The target is heme oxygenase from Bradyrhizobium.

Target sequence: MLVGASDVTRHVGRSSSGLRERLRDATSDAHRELDAQLSAFDLTGVSGYRRFLHASAGALLPLEAALADAGVDGIFPDWPERSRSAAIATDLDRLGASAAAMVSVPPLTRSGVFGTMYVLEGSRLGAKFLLKTVADAADPRIGAATLYLRHGTGKRLWQNFLSKLESEVCDEIEVIAAARIAFAAFEQAADRA

Starting minibinder sequence: MEKDVDKMSLEELIEEVASGKPSAERLKKIKNAYRELKKNEGSRIVIDEEIIEKITKNMSPEEKIEAEDLLEYMIWYGNN

A model of the two together, with the target as the first chain:
Amino acid sequence: MLVGASDVTRHVGRSSSGLRERLRDATSDAHRELDAQLSAFDLTGVSGYRRFLHASAGALLPLEAALADAGVDGIFPDWPERSRSAAIATDLDRLGASAAAMVSVPPLTRSGVFGTMYVLEGSRLGAKFLLKTVADAADPRIGAATLYLRHGTGKRLWQNFLSKLESEVCDEIEVIAAARIAFAAFEQAADRA
Amino acid sequence: MEKDVDKMSLEELIEEVASGKPSAERLKKIKNAYRELKKNEGSRIVIDEEIIEKITKNMSPEEKIEAEDLLEYMIWYGNN
């Protein structure tokens, strides 16, 4: 252990029995399987990168539409700084990709907005790792289509989301269910790619 | 020549991830090494605010955000 028992950790390490920890634990299998599935795309080639973005858009676009229909901008006033639908659509256009086949996503309750946002903001953390792979790609077309992976750089989007999640009164069952649906949407979209 | 990740301490792994300098391939090795430490030591692995502040003290505000995000993902990976 690096540090003694003083365990006030803002964004890392173990908290006691808060909603964030329970949500993470309840979705860890789905997250692991999605990470493995997305790791199978070869992001160093234009074809693999295009397929990765196409698959990602197939879940992102309908999930963000469901968030908008649920009034996410009234819950998260910074929603315009978080939405990535325009960024990924622009990247796909730059790669000459066809329209993404969208998965079906049910309407969201207010608590479901938090579960869905957990998955989408968490994917932003993963994108920073994927961007390392993309930065090594020799084909300049890949580097010209990184609006999605770079989105939100320099902003405290993840930490501010967690703070809001921890301060809000939510139906935990609905939060977890919506997060699982969001992971499943990405899995379904990746299977079709 | 890069140090073998299997010989790195936890603090060394954290510092290298936070730096943002590792290649994609090295970063993969680092997160796998952290996962192995987490499997072996469980809840005894605590990365608190003091360690994060120490490692990021000379970074710009944007670099600190980037470092924190990379560390959050590595920690998630190790917990799963």

All structures and effects on binding described here are computed predictions, not laboratory measurements.

The first design, S43I+Y73A+M74L, is predicted to boost binding. Binder Ala73 gives up the tyrosine's hydrogen bond to target Asp35 but still touches target Leu125 and Phe129, while binder Leu74 and Ile43 meet target Phe129 and Ser6, respectively. The binder shifts, its Arg35 pairing with target Asp35 and its Trp76 hydrogen bonding to the backbone of target Gly122. A smaller residue at 73 may let the helix settle better, though its effect is not isolated. This design becomes the parent sequence.

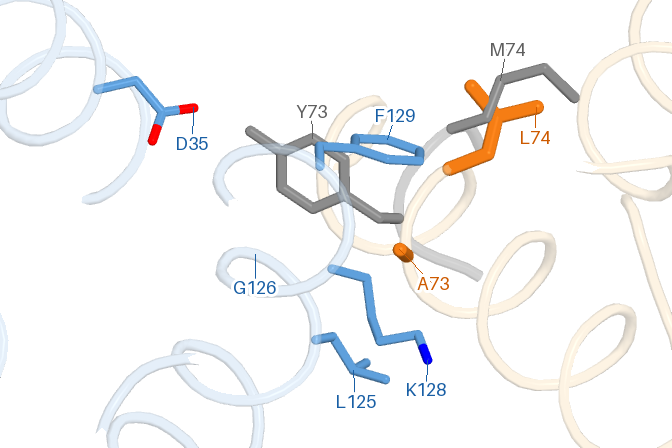
Y73A+M74L beside target Asp35, Leu125 and Phe129, with old side chains gray, new ones orange and target residues blue. In every panel, a dashed line is a polar contact in that particular model; some don't hold up in repeat predictions, and the text doesn't count them.

With V46L+E49K+I75V, predicted binding is weaker. Binder position 46 loses contact with target Val12, and the charge reversal at 49 removes a salt bridge to target Arg14, a plausible cost. Binder position 75 only grazes target Arg20 in either form.

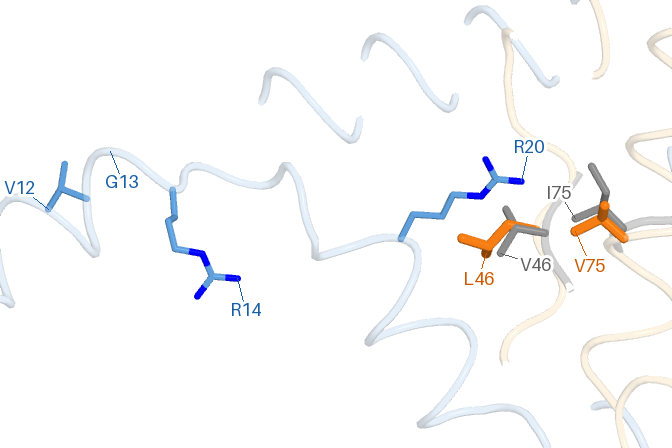
V46L+I75V with target Val12, Arg14 and Arg20.

V17N+D48S is predicted to destabilize the complex greatly. Polar Asn17 of the binder hardly reaches target Phe129, where valine rested, and binder Ser48 lacks the aspartate's contact with target Gly13. The binder moves and forfeits its bonds to target Asp35 and Gly122, so the harm may be partly indirect.

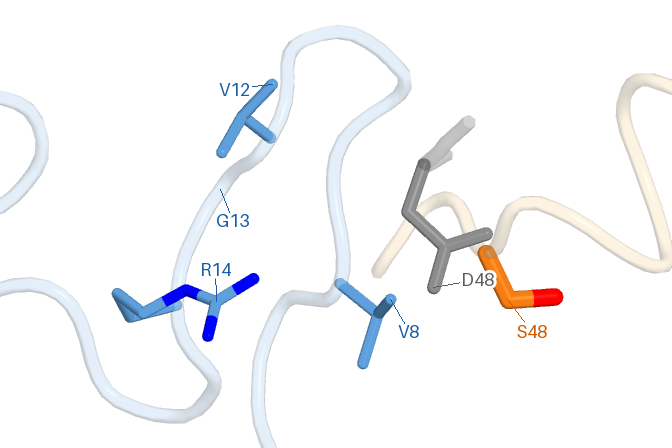
D48S with target Val12, Gly13 and Arg14.

Predicted affinity is lower for V17M+L74I+N79D. Binder Met17 stays against target Phe129 and binder Asp79 adds a salt bridge to target Arg24, but binder Ile74 largely withdraws from Phe129. A beta-branched side chain may suit this helical position less well than leucine.

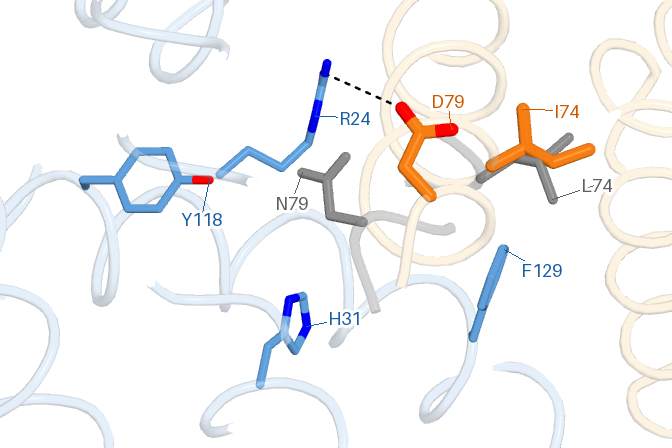
N79D+L74I with target Arg24 and Phe129.

E68K+E72M is predicted to diminish binding sharply. In the parent sequence, Glu68 pairs with target Arg156, while Glu72 pairs with target Arg20 and hydrogen bonds to target Trp158. The replacements leave only methionine lying against Trp158, which suggests that these arginines favor acidic partners.

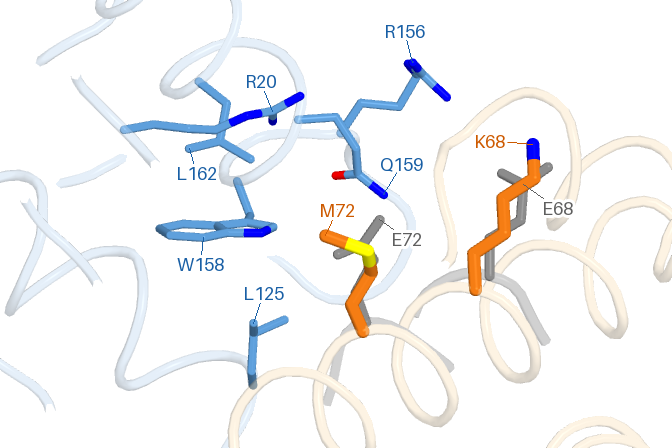
E68K+E72M with target Arg20, Arg156 and Trp158.

For I43F+A73I, predicted binding is much weaker. Binder Phe43 loses the contact with target Ser6. Binder Ile73 still touches target Leu125 and Phe129, but the binder is displaced and its bonds to target Asp35 and His31 break. Extra bulk at 73 may keep the helix from seating closely.

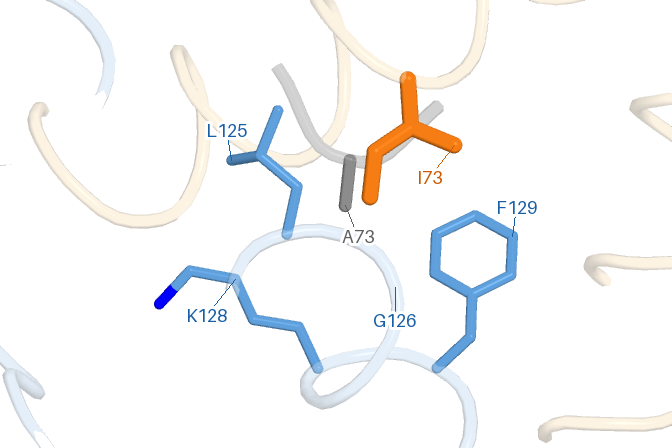
A73I with target Leu125, Gly126 and Phe129.

R44D+W76Y is predicted to destabilize the complex. Binder Trp76 fills a pocket lined by target His31, Tyr118, Gly122, Leu125, Trp158 and Phe183. The smaller tyrosine misses Tyr118 and Phe183 and lacks the hydrogen bonds to His31 and Gly122. New backbone bonds from binder Asp44 to target Arg10 and His11 apparently do not compensate.

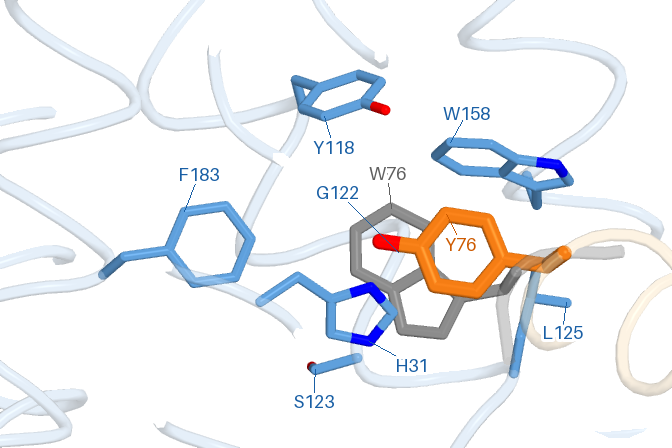
W76Y with target His31, Tyr118, Gly122 and Phe183.

Predicted affinity is far lower with K31E+W76N. Binder position 31 keeps its contact with target Phe129, whereas binder Asn76 merely brushes target Arg24 and Leu125. Emptying the tryptophan's pocket is the likelier cause.

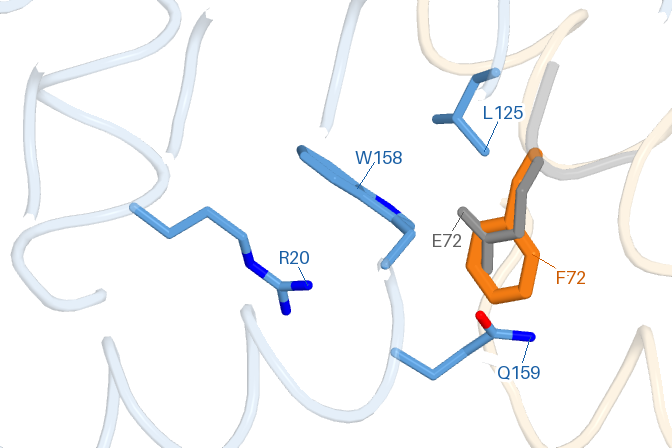
E72F with target Arg20, Leu125, Trp158 and Gln159.

That Trp76 replacement is preceded in the series by K31F+R44L+E72F, which is predicted to diminish binding against the same parent sequence. Binder Phe72 retains contact with target Leu125 and Trp158 but cannot supply the glutamate's salt bridge or hydrogen bond, so nonpolar contact alone seems insufficient. Binder Phe31 leaves target Phe129, and binder Leu44 only skims target Thr9 and Arg10.

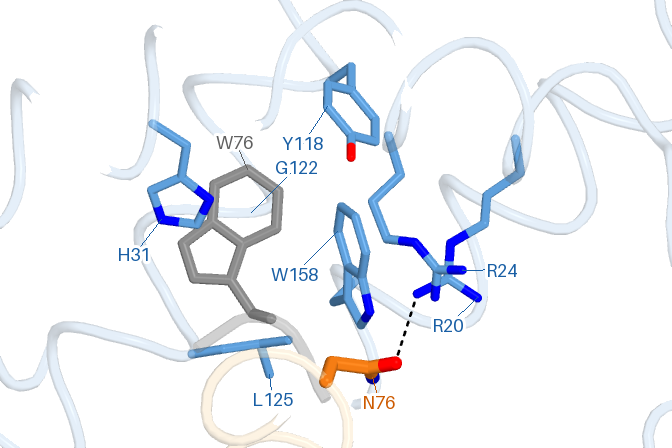
W76N with target Arg24, His31, Leu125 and Trp158.

R44E+N80S is predicted to stabilize the complex. Binder Arg44 has no lasting partner, whereas glutamate forms a salt bridge with target Arg24. Binder Ser80 keeps the asparagine's contacts with target His31 and Arg32, adding a backbone hydrogen bond to Arg32 and a hydrogen bond to target Asp35. Either replacement may contribute, and both enter the parent sequence.

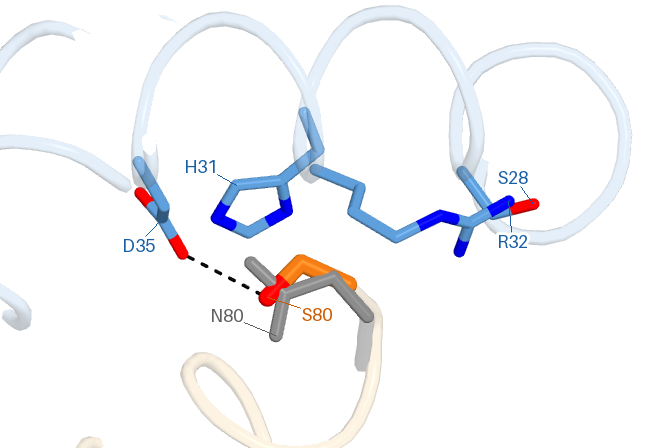
N80S with target His31, Arg32 and Asp35.

With I51D+E72I, predicted binding is much weaker. Binder position 51 trades target His11 for Val8. Binder Ile72 still meets target Leu125 but loses the bonds to target Arg20 and Trp158, again suggesting a need for the carboxylate.

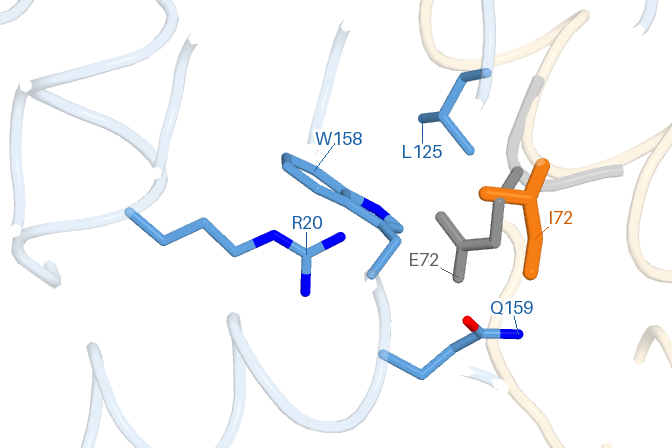
E72I with target Arg20, Leu125 and Trp158.

D48L+A73I+W76H is predicted to diminish binding severely. The binder cannot be placed reliably, so its new contacts are unknown. Crowding at binder position 73, beside target Leu125 and Phe129, and an underfilled pocket at 76 would fit earlier designs, but remain conjecture.

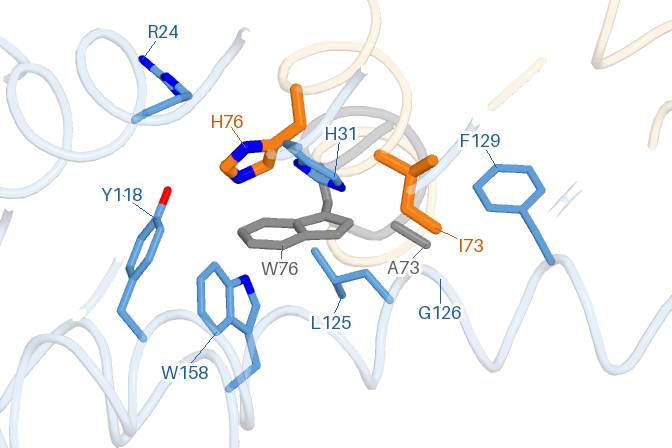
W76H+A73I with target His31, Tyr118, Leu125 and Phe129.

Predicted affinity is higher for D69N+I75V+Y77N. Binder Asn69 exchanges the salt bridge to target Lys128 for a hydrogen bond to the backbone of target Lys155, keeping its bond to target Gln159. An amide can donate a hydrogen bond where a carboxylate cannot, which may help here. Binder Asn77 rests on target Phe129, which the tyrosine only grazed, and binder Val75 makes no lasting contact. All three replacements join the parent sequence, their separate effects unresolved.

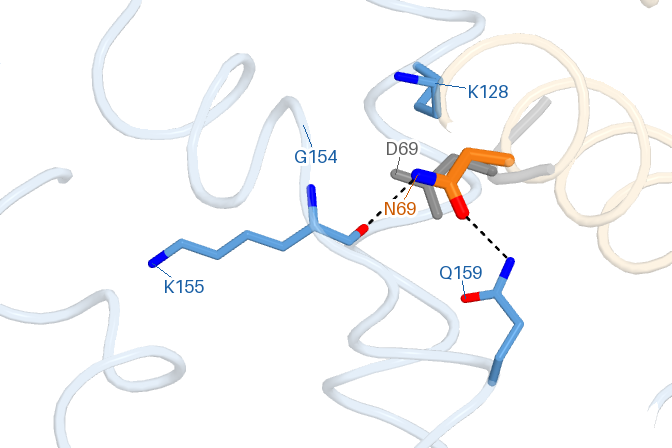
D69N with target Lys128, Lys155 and Gln159.

L27Q+K31F+I47V leaves predicted binding about the same. Binder Gln27 preserves the leucine's contacts with target Phe129 and Lys132 and bonds to the Phe129 backbone. Binder Phe31 reaches Phe129 as binder Ala73 and Leu74 leave it, perhaps an even exchange, and position 47 stays off the target. The parent sequence is retained.

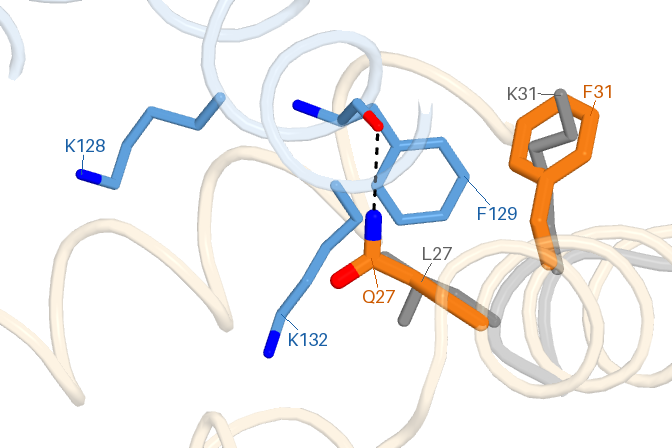
L27Q+K31F with target Phe129 and Lys132.

With V17F+L27Q+I47V, predicted affinity is essentially unchanged. Binder Phe17 and Lys31 gain contact with target Phe129, while binder Gln27 and Leu74 lose it. Packing around this ring seems merely redistributed, and the replacements are not carried forward.

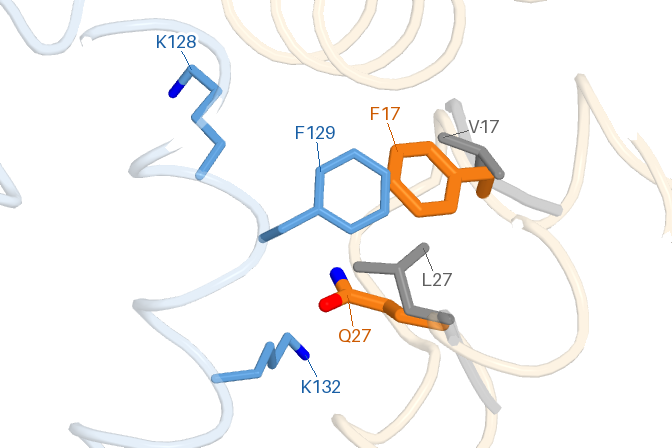
L27Q+V17F with target Phe129 and Lys132.

V17F+Y34F is predicted to destabilize the complex greatly. Binder Phe17 again meets target Phe129 as binder Leu74 leaves it, and binder position 34 has no lasting target contact before or after. The contacts do not explain so large a loss.

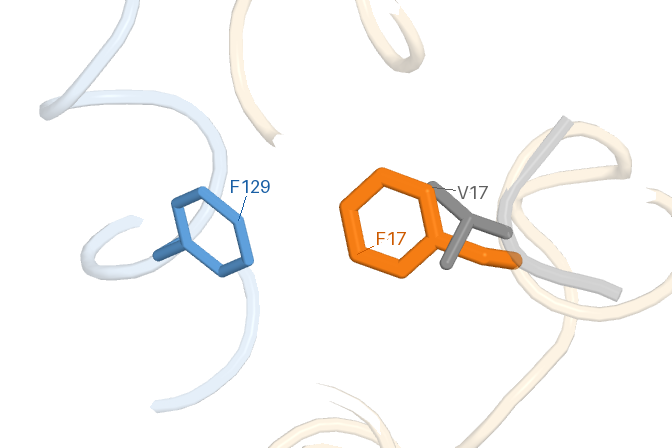
V17F with target Phe129.

For K31F+S80N, predicted binding is far weaker. Binder position 31 remains off the target, while Asn80 loses the serine's hydrogen bonds to target Arg32 and Asp35. The binder shifts, and its Gly20 and Pro22 lose their backbone bonds to target Lys132. The terminal serine may therefore help hold the whole binder in place.

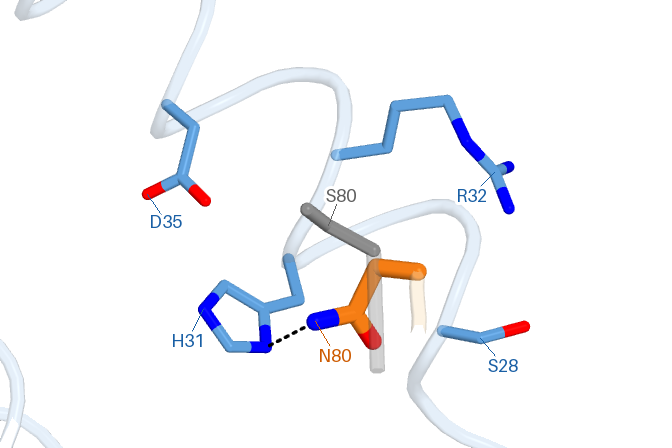
S80N with target His31, Arg32 and Asp35.

V17F+K31F+S80N is predicted to diminish binding sharply. Neither new phenylalanine engages the target. Binder Asn80 bonds to target His31 and Arg32 but not Asp35, and the backbone bonds to target Lys132 disappear again. This fits a preference for serine, although K31F accompanies both returns to asparagine.

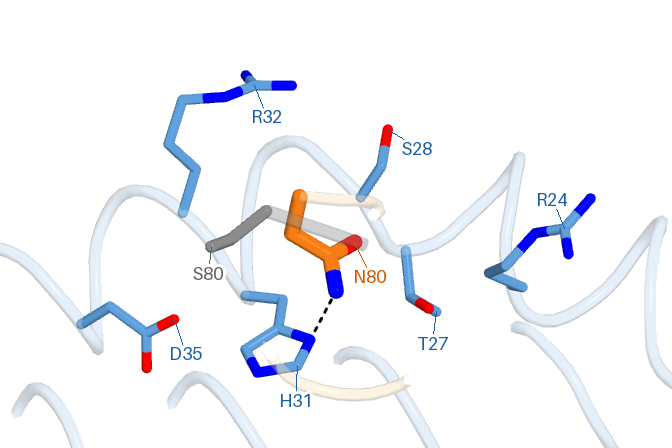
S80N with target Ser28, His31, Arg32 and Asp35.

The best design overall carries S43I+R44E+D69N+Y73A+M74L+I75V+Y77N+N80S. Its interface is modelled with confidence, and its predicted binding is far stronger than that of the starting minibinder.

Final sequence: MEKDVDKMSLEELIEEVASGKPSAERLKKIKNAYRELKKNEGIEIVIDEEIIEKITKNMSPEEKIEAENLLEALVWNGNS

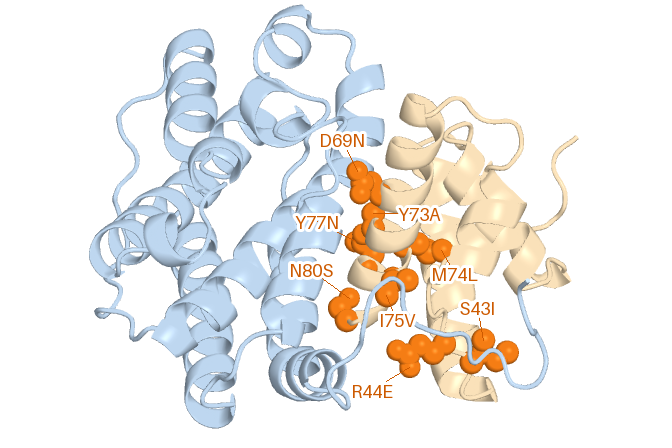
The whole final complex, with the target pale blue, the binder pale orange and side chains that differ from the start as orange spheres.

The predictions favor an interface carried by the binder's fourth helix. Binder Trp76 fills the pocket around target His31, Tyr118 and Phe183, binder Glu72 bonds to target Arg20 and Trp158, and binder Glu68 pairs with target Arg156. A small Ala73 and an adjacent Leu74 in the binder suit the nonpolar surface around target Phe129.

Around this core, the favored designs offer polar partners: binder Asn69 for the target's Lys155 backbone and Gln159, binder Glu44 for target Arg24, and binder Ser80 for target Arg32 and Asp35. They also preserve the salt bridge from binder Arg35 to target Asp35 and the backbone bonds to target Lys132.

Although replacements are only seen in combination, the predictions argue against shrinking the binder's Trp76, making its Glu72 nonpolar, placing isoleucine at 73 or 74, or returning Ser80 to asparagine. Extra aromatic rings near target Phe129 bring no predicted gain.